# Fitting an antibody to an antibiotic biosynthesis monooxygenase

A phenylalanine sits on a helical stretch of our target, an antibiotic biosynthesis monooxygenase from Alphaproteobacteria, with both greasy and charged residues for company. What should an antibody Fv offer such a surface?

The target: MSGLVITVDFTIKPGCMSAFRQLMDANAIASCRDEPGCRRFDVLVPADDADRIFLYEIYDDRAAFEAHLKSPHFIRFDRDSADLVLDKRVAQFTLACEGSRT

The starting Fv: VH: QVQLQQSGPRLVRPSQTLSLTCAISGDSVGSRYIYWSWIRQSPSRGLEWLGRTIYVYIWLNDYAVSVKSRITVNPDTSRNQFTLQLNSVTPEDTALYYCARAVLADDVGSVYFDYWGQGTLVTVSS VL: QSALTQPASVSGSPGQSITISCTGTSSSGVYMDYVSWYQQHPDKAPKVLLYEVSKRLSGVSSRFSGSKSGNTASLTISGLQAEDQADYHCSSIDSSYLPVFGGGTKLTVL

The two are predicted to dock like this:
């Protein structure tokens, strides 16, 4: 039942969403591909705000999340996207139950 | 201009804890993507990286495998400094200890140490 | 896994060019594309000269250059001068992105 959930709510500068999505999507793909402790990394588009992006991330534990923050793909994303972002709000949760289709 | 000033005792008895402080001027210990590092030097082992702390939205630490069970590196934002604690020292921990700033290179997988403290020679003996 | 291997000492005469090697193991453990070089005079802290193999820090003489071939990075000092007499250290990162240092090379200017 263990797992660490990270959510991120981005507000993106007007006109910057296409550039932001290129960087973010690459980070999401690399996170799941290259990090053994990254279980899920979803990039969500809010239905009612064209300038926001929401992330839903699941890691094995705190150590797995810390490995993500040290990864070259995260550092590249965060450095290159800094000027595209107006606001970034991060929240942490413990995964209590994961609804499975099995 | 960034300057790193070290302080701490020069003599420590075996089994005790070695504690050193690195005070920072011209930068903030909480600067994002800056590695605040401890490195030691001895004639037999040369330069040996020990550990680091970095702020990337949270505080993260990395430690060399050889000392991982005994080392702690702590930032102190209120005093703009960071510390080394090395527990259970033996004479083999006798060395010249440096603090150093490491910055990300153009390829973010790479880092280099651009500013160093003056060094503190720590002797471990009874 | 061995870190980085440097010769213990090298020597040269004023005006010559000398090269100091830094060799990683043949394993994939150390990233040789990320080698940095440090000069250390007696009783002084190290000073960075080069990073990413060949990129020179501002204020570092163009007499210092770097290159890489396979698992070996090289620091070349051209037009050797008396003040170049020092210890030289290479550094890079391992497969966990943690720093490692070579054993150091003492350069003597004859």
């Amino acid at each position: 039942m263990s797992g660490l959930v990270i959510t991120v709510d981005f507000t993106i500068k007007p006109g910057c969403m296409s550039a932001f999505r290129q960087l973010m999507d690459a980070n999401a793909i690399a996170s799941c591909r290259d990090e053994p402790g990254c279980r899920r990394f979803d990039v969500l588009v809010p239905a009612d705000d064209a300038d926001r992006i929401f992330l839903y991330e699941i890691y094995d534990d705190r150590a797995a999340f810390e490995a993500h923050l040290k990864s070259p793909h995260f550092i590249r994303f965060d450095r290159d996207s800094a000027d595209l972002v107006l606001d970034k709000r991060v929240a942490q949760f413990t995964l209590a139950c994961e609804g499975s289709r099995t | 201009q960034v300057q790193l000033q070290q302080s701490g005792p020069r003599l420590v008895r075996p089994s005790q804890t070695l504690s050193l402080t690195c005070a920072i001027s011209g930068d903030s210990v909480g600067s994002r993507y800056i590695y605040w590092s401890w490195i030691r030097q001895s004639p037999s082992r040369g330069l040996e990286w020990l550990g680091r702390t970095i702020y990337v939205y949270i505080w993260l630490n990395d430690y060399a495998v050889s000392v991982k069970s005994r080392i702690t590196v702590n930032p102190d934002t209120s005093r703009n400094q960071f510390t080394l604690q090395l527990n259970s020292v033996t004479p083999e921990d006798t060395a010249l200890y440096y603090c150093a700033r490491a910055v990300l290179a153009d390829d973010v997988g790479s880092v280099y140490f651009d500013y160093w403290g003056q060094g503190t020679l720590v002797t471990v003996s009874s | 896994q061995s870190a980085l291997t440097q010769p213990a000492s090298v020597s040269g005469s004023p005006g010559q060019s000398i090269t100091i090697s830094c060799t990683g193991t043949s394993s994939s453990g150390v990233y040789m594309d990320y080698v940095s070089w440090y000069q250390q005079h007696p009783d002084k802290a190290p000073k960075v000269l080069l990073y990413e193999v060949s990129k020179r820090l501002s204020g570092v003489s163009s007499r210092f250059s770097g290159s890489k071939s396979g698992n070996t990075a090289s620091l070349t000092i051209s037009g050797l001068q008396a003040e170049d007499q020092a210890d030289y250290h290479c550094s890079s990162i391992d497969s966990s992105y943690l720093p490692v240092f070579g054993g150091g090379t003492k350069l003597t200017v004859l």

Every structure and every effect on binding here is computed rather than measured. H: and L: mark the binder's heavy and light chains, and residues without a prefix belong to the target. Numbering is sequential along each chain. Each mutant is made from, and compared with, the best design so far, the incumbent.

## 1. H:Y57W

Does H:Y57W, in CDR-H2, give better affinity than the starting design has? Yes, better predicted affinity. Tyrosine rests against F74 and D78 and hydrogen-bonds to D78. Tryptophan does all that and also reaches L69 and the strand residues K88 and V90. Its larger ring system seems to span helix and strand while still supplying a hydrogen-bond donor. This mutant becomes the incumbent.

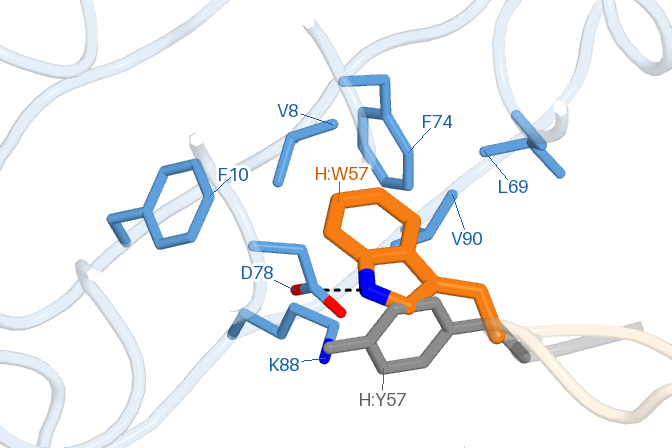
H:Y57W among L69, F74, D78, K88 and V90, with the old side chain gray, the new one orange and target residues blue. These views use one predicted model apiece and draw its polar contacts as dashes; a bond that most other predictions lack is treated as absent in the text.

## 2. H:V56S

May I ask whether H:V56S, next door, is bad news for binding? Yes, the prediction is bad news. Valine lies against F74, whereas serine hydrogen-bonds to the L69 backbone. Although H:L104 picks up I75, the gains apparently cannot repay the lost nonpolar contact. We keep valine.

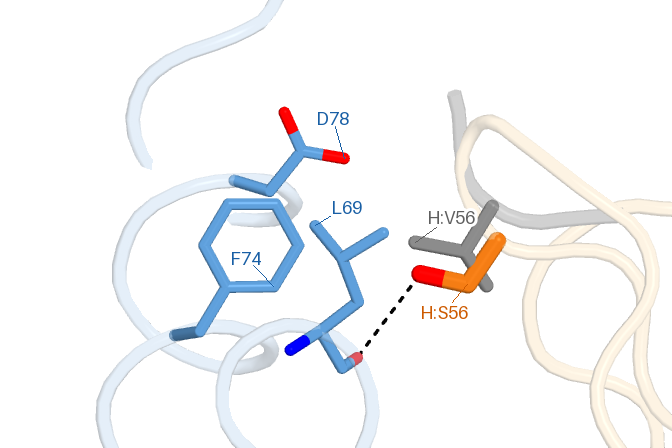
H:V56S beside L69, F74 and D78.

## 3. H:A105G

Is H:A105G, in CDR-H3, an improvement? Yes, a predicted improvement. Alanine and glycine both merely graze R79, while H:W57 trades its packing against D78 for F65. These contacts do not clearly explain the gain; perhaps glycine lets the loop settle more comfortably. The swap is carried forward.

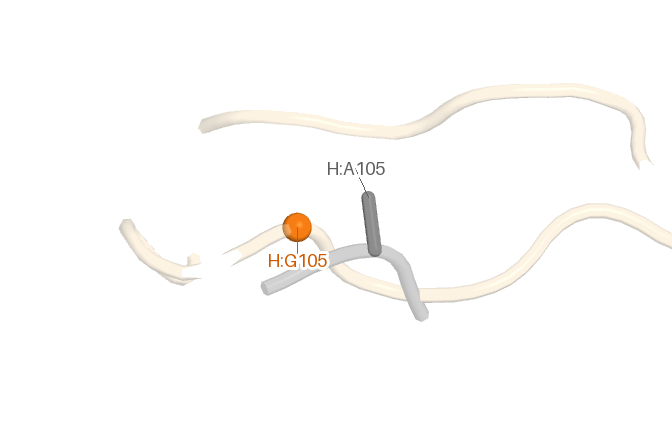
H:A105G, with no target residue near enough to draw.

## 4. H:V56S

How does H:V56S stack up against the incumbent now that H:G105 is present? Far behind it, as modelled. Serine again gives up F74 and bonds to the L69 backbone, this time also leaning on L69. H:Y33 and H:Y35 gain contacts, but H:D107 loses its salt bridge to R76, and H:V108 leaves P72 and R76. That loosening of CDR-H3 may explain the larger penalty.

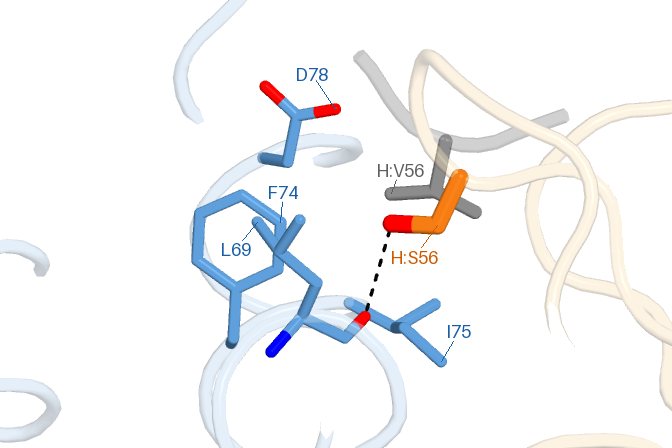
H:V56S with L69, F74, I75 and D78.

## 5. H:W57Y

Does returning to tyrosine with H:W57Y give better affinity? No, poorer computed affinity. The D78 hydrogen bond and the F74 contact survive, but the smaller ring lets go of F65, L69, K88 and V90. New backbone hydrogen bonds from H:G105 and H:D106 to R79 seem insufficient compensation. Tryptophan stays.

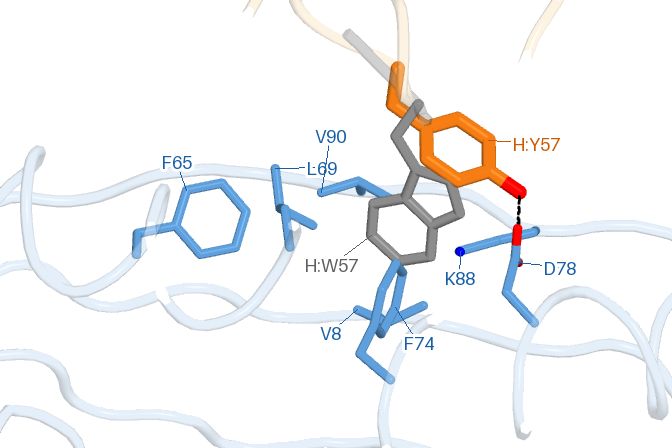
H:W57Y among F65, L69, F74, D78, K88 and V90.

## 6. H:W57N

Would you call H:W57N bad news for binding? Yes, very bad news in the model. Asparagine only brushes D78, and all of tryptophan's packing disappears along with its hydrogen bond. Asparagine can donate hydrogen bonds too, but presumably it is too short and polar for this space.

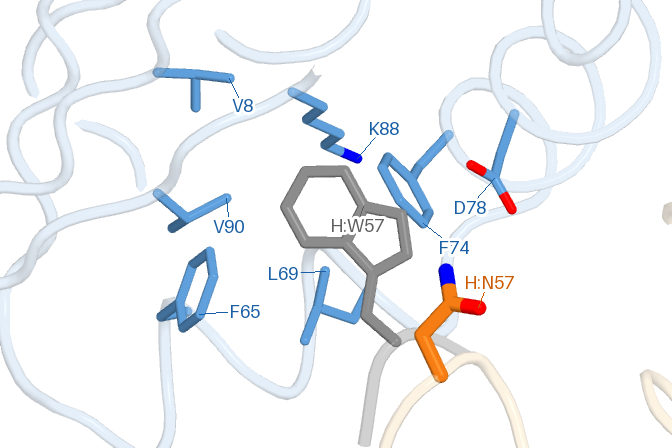
H:W57N among F65, L69, F74, D78, K88 and V90.

## 7. H:I54F

Does H:I54F, in CDR-H2, represent an improvement? Yes, binding is predicted to improve. Isoleucine has no lasting contact with the target, while phenylalanine reaches K70. Lysine carries its charge on a hydrocarbon stalk, a plausible resting place for a ring.

Elsewhere, H:Y33 gains a hydrogen bond to the R79 backbone, and H:W57 shifts its packing from F65 back to D78, so some of the benefit may be indirect. H:F54 joins the incumbent.

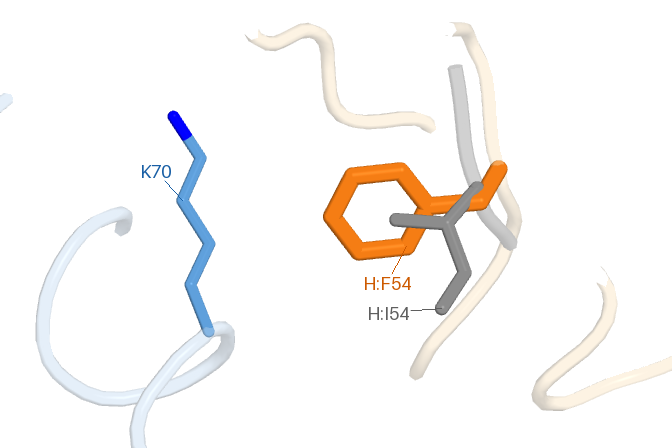
H:I54F next to K70.

## 8. H:Y35F

How does H:Y35F, in CDR-H1, compare with the incumbent? Roughly level in predicted binding. Removing the hydroxyl ends a glancing contact with I75, which suggests that neither contributes much. A tie leaves the incumbent in place.

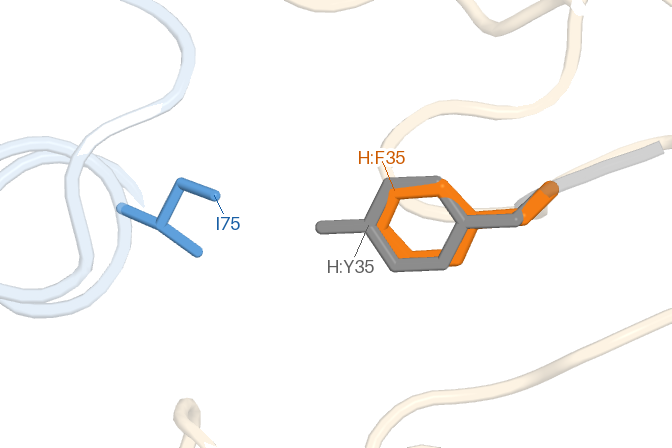
H:Y35F near I75.

## 9. H:L60D

Does H:L60D, in CDR-H2, give better affinity? No, far poorer predicted affinity. Leucine nestles against E66, L69 and K70. With aspartate, the binder cannot be placed reliably, so we have no new contacts to read. Losing a greasy side chain and putting a negative charge beside E66 are both plausible causes.

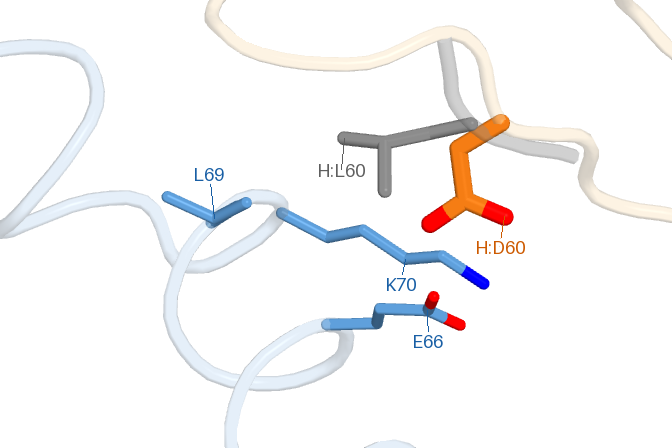
H:L60D with E66, L69 and K70.

## 10. H:Y33H

Is H:Y33H, in CDR-H1, bad news? No, the prediction is neither good nor bad. Histidine keeps tyrosine's contacts with I75 and D78, including the D78 hydrogen bond, but loses those with R79. Meanwhile H:L104 gains I75, and H:W57 stops packing against D78. A smaller ring that can donate a hydrogen bond seems adequate, though the incumbent retains tyrosine.

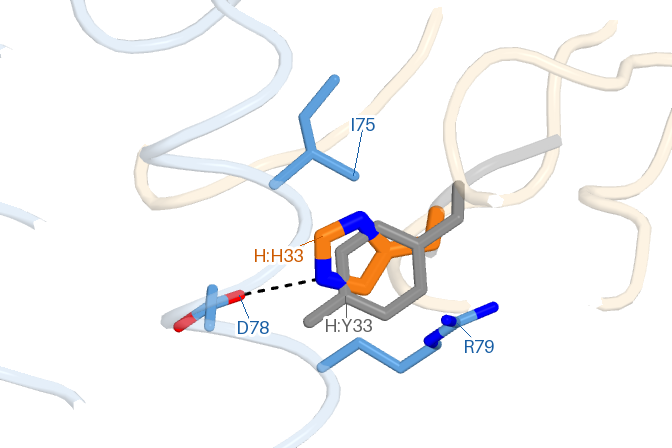
H:Y33H beside I75, D78 and R79.

## 11. H:V108P

Is H:V108P, in CDR-H3, an improvement? No, modelled binding is neither better nor worse. Valine covers P72, I75 and R76; proline holds I75 and R76 but drops P72. Both are compact and nonpolar, which may be all this position needs. Valine remains.

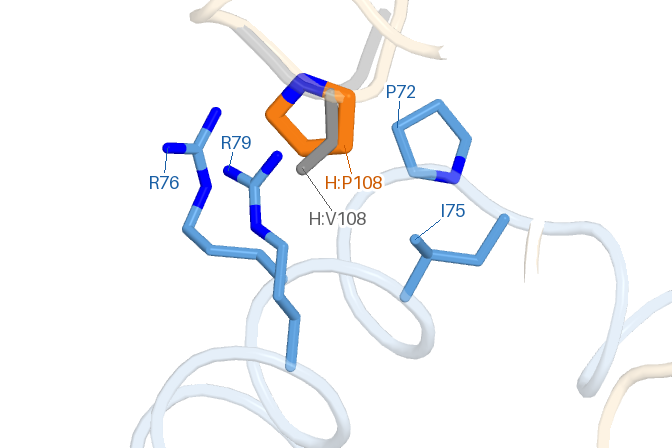
H:V108P with P72, I75, R76 and R79.

## 12. H:W57Y

How does H:W57Y stack up with H:F54 in place? Behind the incumbent, by the prediction. Tyrosine retains F74 and D78 but forfeits V8, F10, L69, K88 and V90. In addition, H:Y33 loses R79 and H:V56 loses F74. Tryptophan leads tyrosine in every background tried, probably because of its reach.

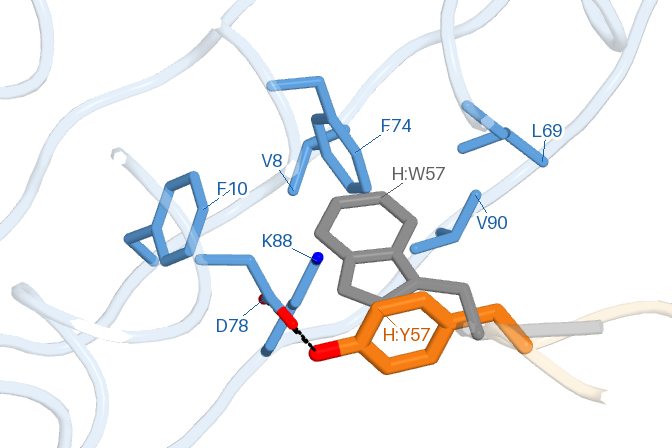
H:W57Y among V8, F10, L69, F74, D78, K88 and V90.

## 13. H:D106H

Does H:D106H, in CDR-H3, give better affinity? No, expected affinity is about equal. Aspartate only skims R79, and histidine hydrogen-bonds to it through the binder's backbone. An acid near an arginine can look valuable, but here there is no salt bridge to lose. The swap is left out.

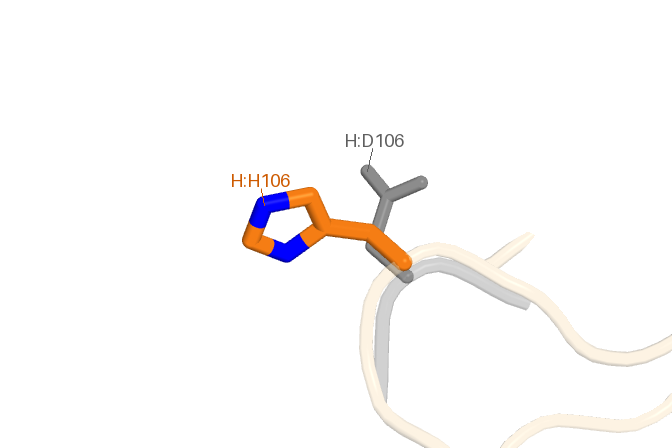
H:D106H, with no target residue within drawing range.

## 14. L:S95T

May I ask whether L:S95T, in CDR-L3, is bad news? No, it is computed to be neither good nor bad. Neither side chain steadily touches the target, so the extra methyl group presumably has nothing to engage. Serine stays.

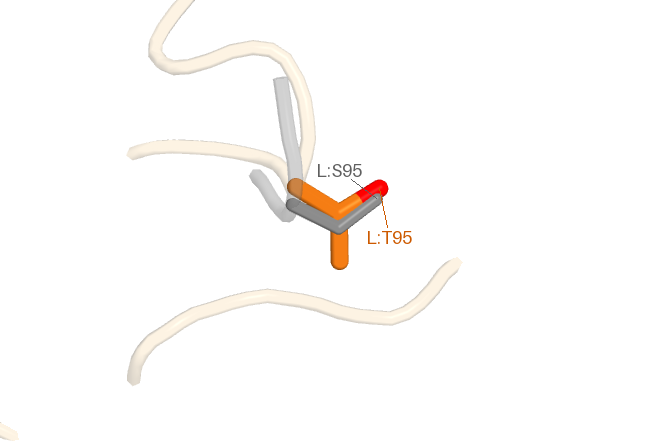
L:S95T, with no target residue close enough to show.

## 15. H:N61G

Does H:N61G, in CDR-H2, improve binding? No, the prediction is about the same. The hydrogen bond to K70 comes from this residue's backbone, and glycine makes it too. That likely explains why the side chain is dispensable. The incumbent stands.

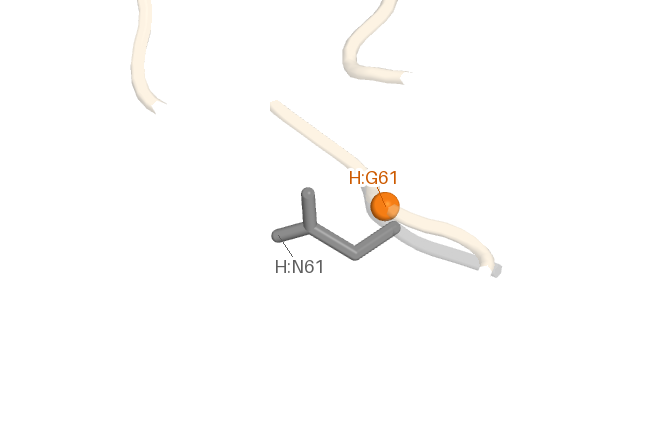
H:N61G, with no target residue near enough to appear.

## 16. L:Y97W

Where does L:Y97W, in CDR-L3, stand against the incumbent? Roughly level, as modelled. Either ring sits against P72, a familiar pairing of aromatic and proline. Unlike at heavy-chain position 57, tryptophan finds no additional partner here, and we keep tyrosine.

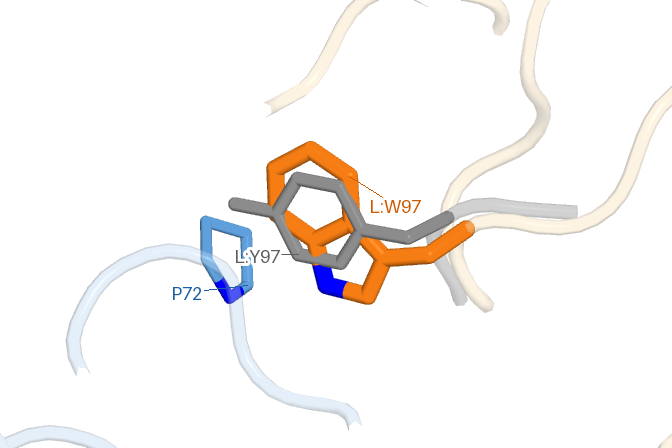
L:Y97W beside P72.

## 17. H:Y35I

Does H:Y35I give better affinity? No, poorer predicted affinity. Isoleucine loses the faint touch on I75, but so does phenylalanine, which ties. Target contacts therefore cannot explain the difference. Perhaps an aromatic ring here supports the binder's own loops.

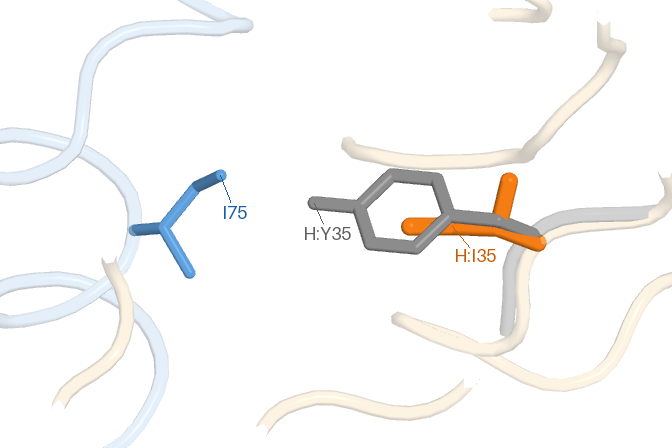
H:Y35I near I75.

## 18. H:L60R

Would H:L60R be bad news for binding? Yes, it is predicted to be very bad news. Leucine's fit against E66, L69 and K70 gives way to a complex too uncertain to interpret. You might expect arginine to pair with E66, yet both charges fare badly here. The likelier requirement is leucine's nonpolar character and shape.

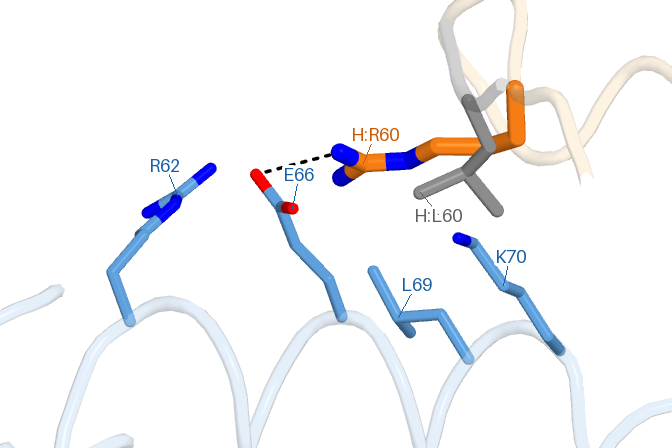
H:L60R with R62, E66, L69 and K70.

## What does this target want?

The best design of the series carries H:I54F, H:Y57W and H:A105G, and is predicted to bind far better than the start, with a confidently modelled interface.

Its sequence: VH: QVQLQQSGPRLVRPSQTLSLTCAISGDSVGSRYIYWSWIRQSPSRGLEWLGRTFYVWIWLNDYAVSVKSRITVNPDTSRNQFTLQLNSVTPEDTALYYCARAVLGDDVGSVYFDYWGQGTLVTVSS VL: QSALTQPASVSGSPGQSITISCTGTSSSGVYMDYVSWYQQHPDKAPKVLLYEVSKRLSGVSSRFSGSKSGNTASLTISGLQAEDQADYHCSSIDSSYLPVFGGGTKLTVL

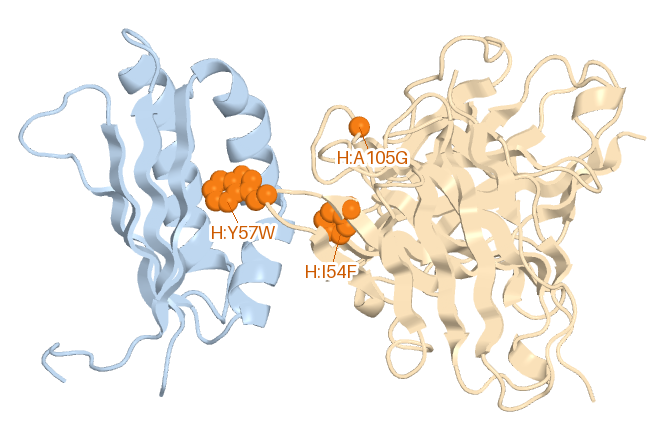
The whole final complex, with the target pale blue, the binder pale orange and the side chains that differ from the start as orange spheres.

The predictions favor a largely nonpolar CDR-H2 at the heart of the interface. H:W57 stretches from L69 and F74 to the strand residues V8, F10, K88 and V90 while hydrogen-bonding to D78. Around it, H:V56 meets F74, H:F54 meets K70, and H:L60 lies across E66, L69 and K70.

Further out, they favor a hydrogen-bonding ring such as H:Y33 against I75 and D78, a compact nonpolar residue such as H:V108, an aromatic such as H:Y35, and H:G105 over alanine. The model also places H:I58 against L69 and shows salt bridges from H:D62 to K70 and H:D107 to R76, though no swap tests these directly. H:N61, H:D106, L:S95 and L:Y97 tolerate the swaps tried, without predicted gain.

What should we avoid? The predictions disfavor shrinking H:W57, replacing H:V56 with serine, trading the ring of H:Y35 for isoleucine, and putting either charge in place of H:L60.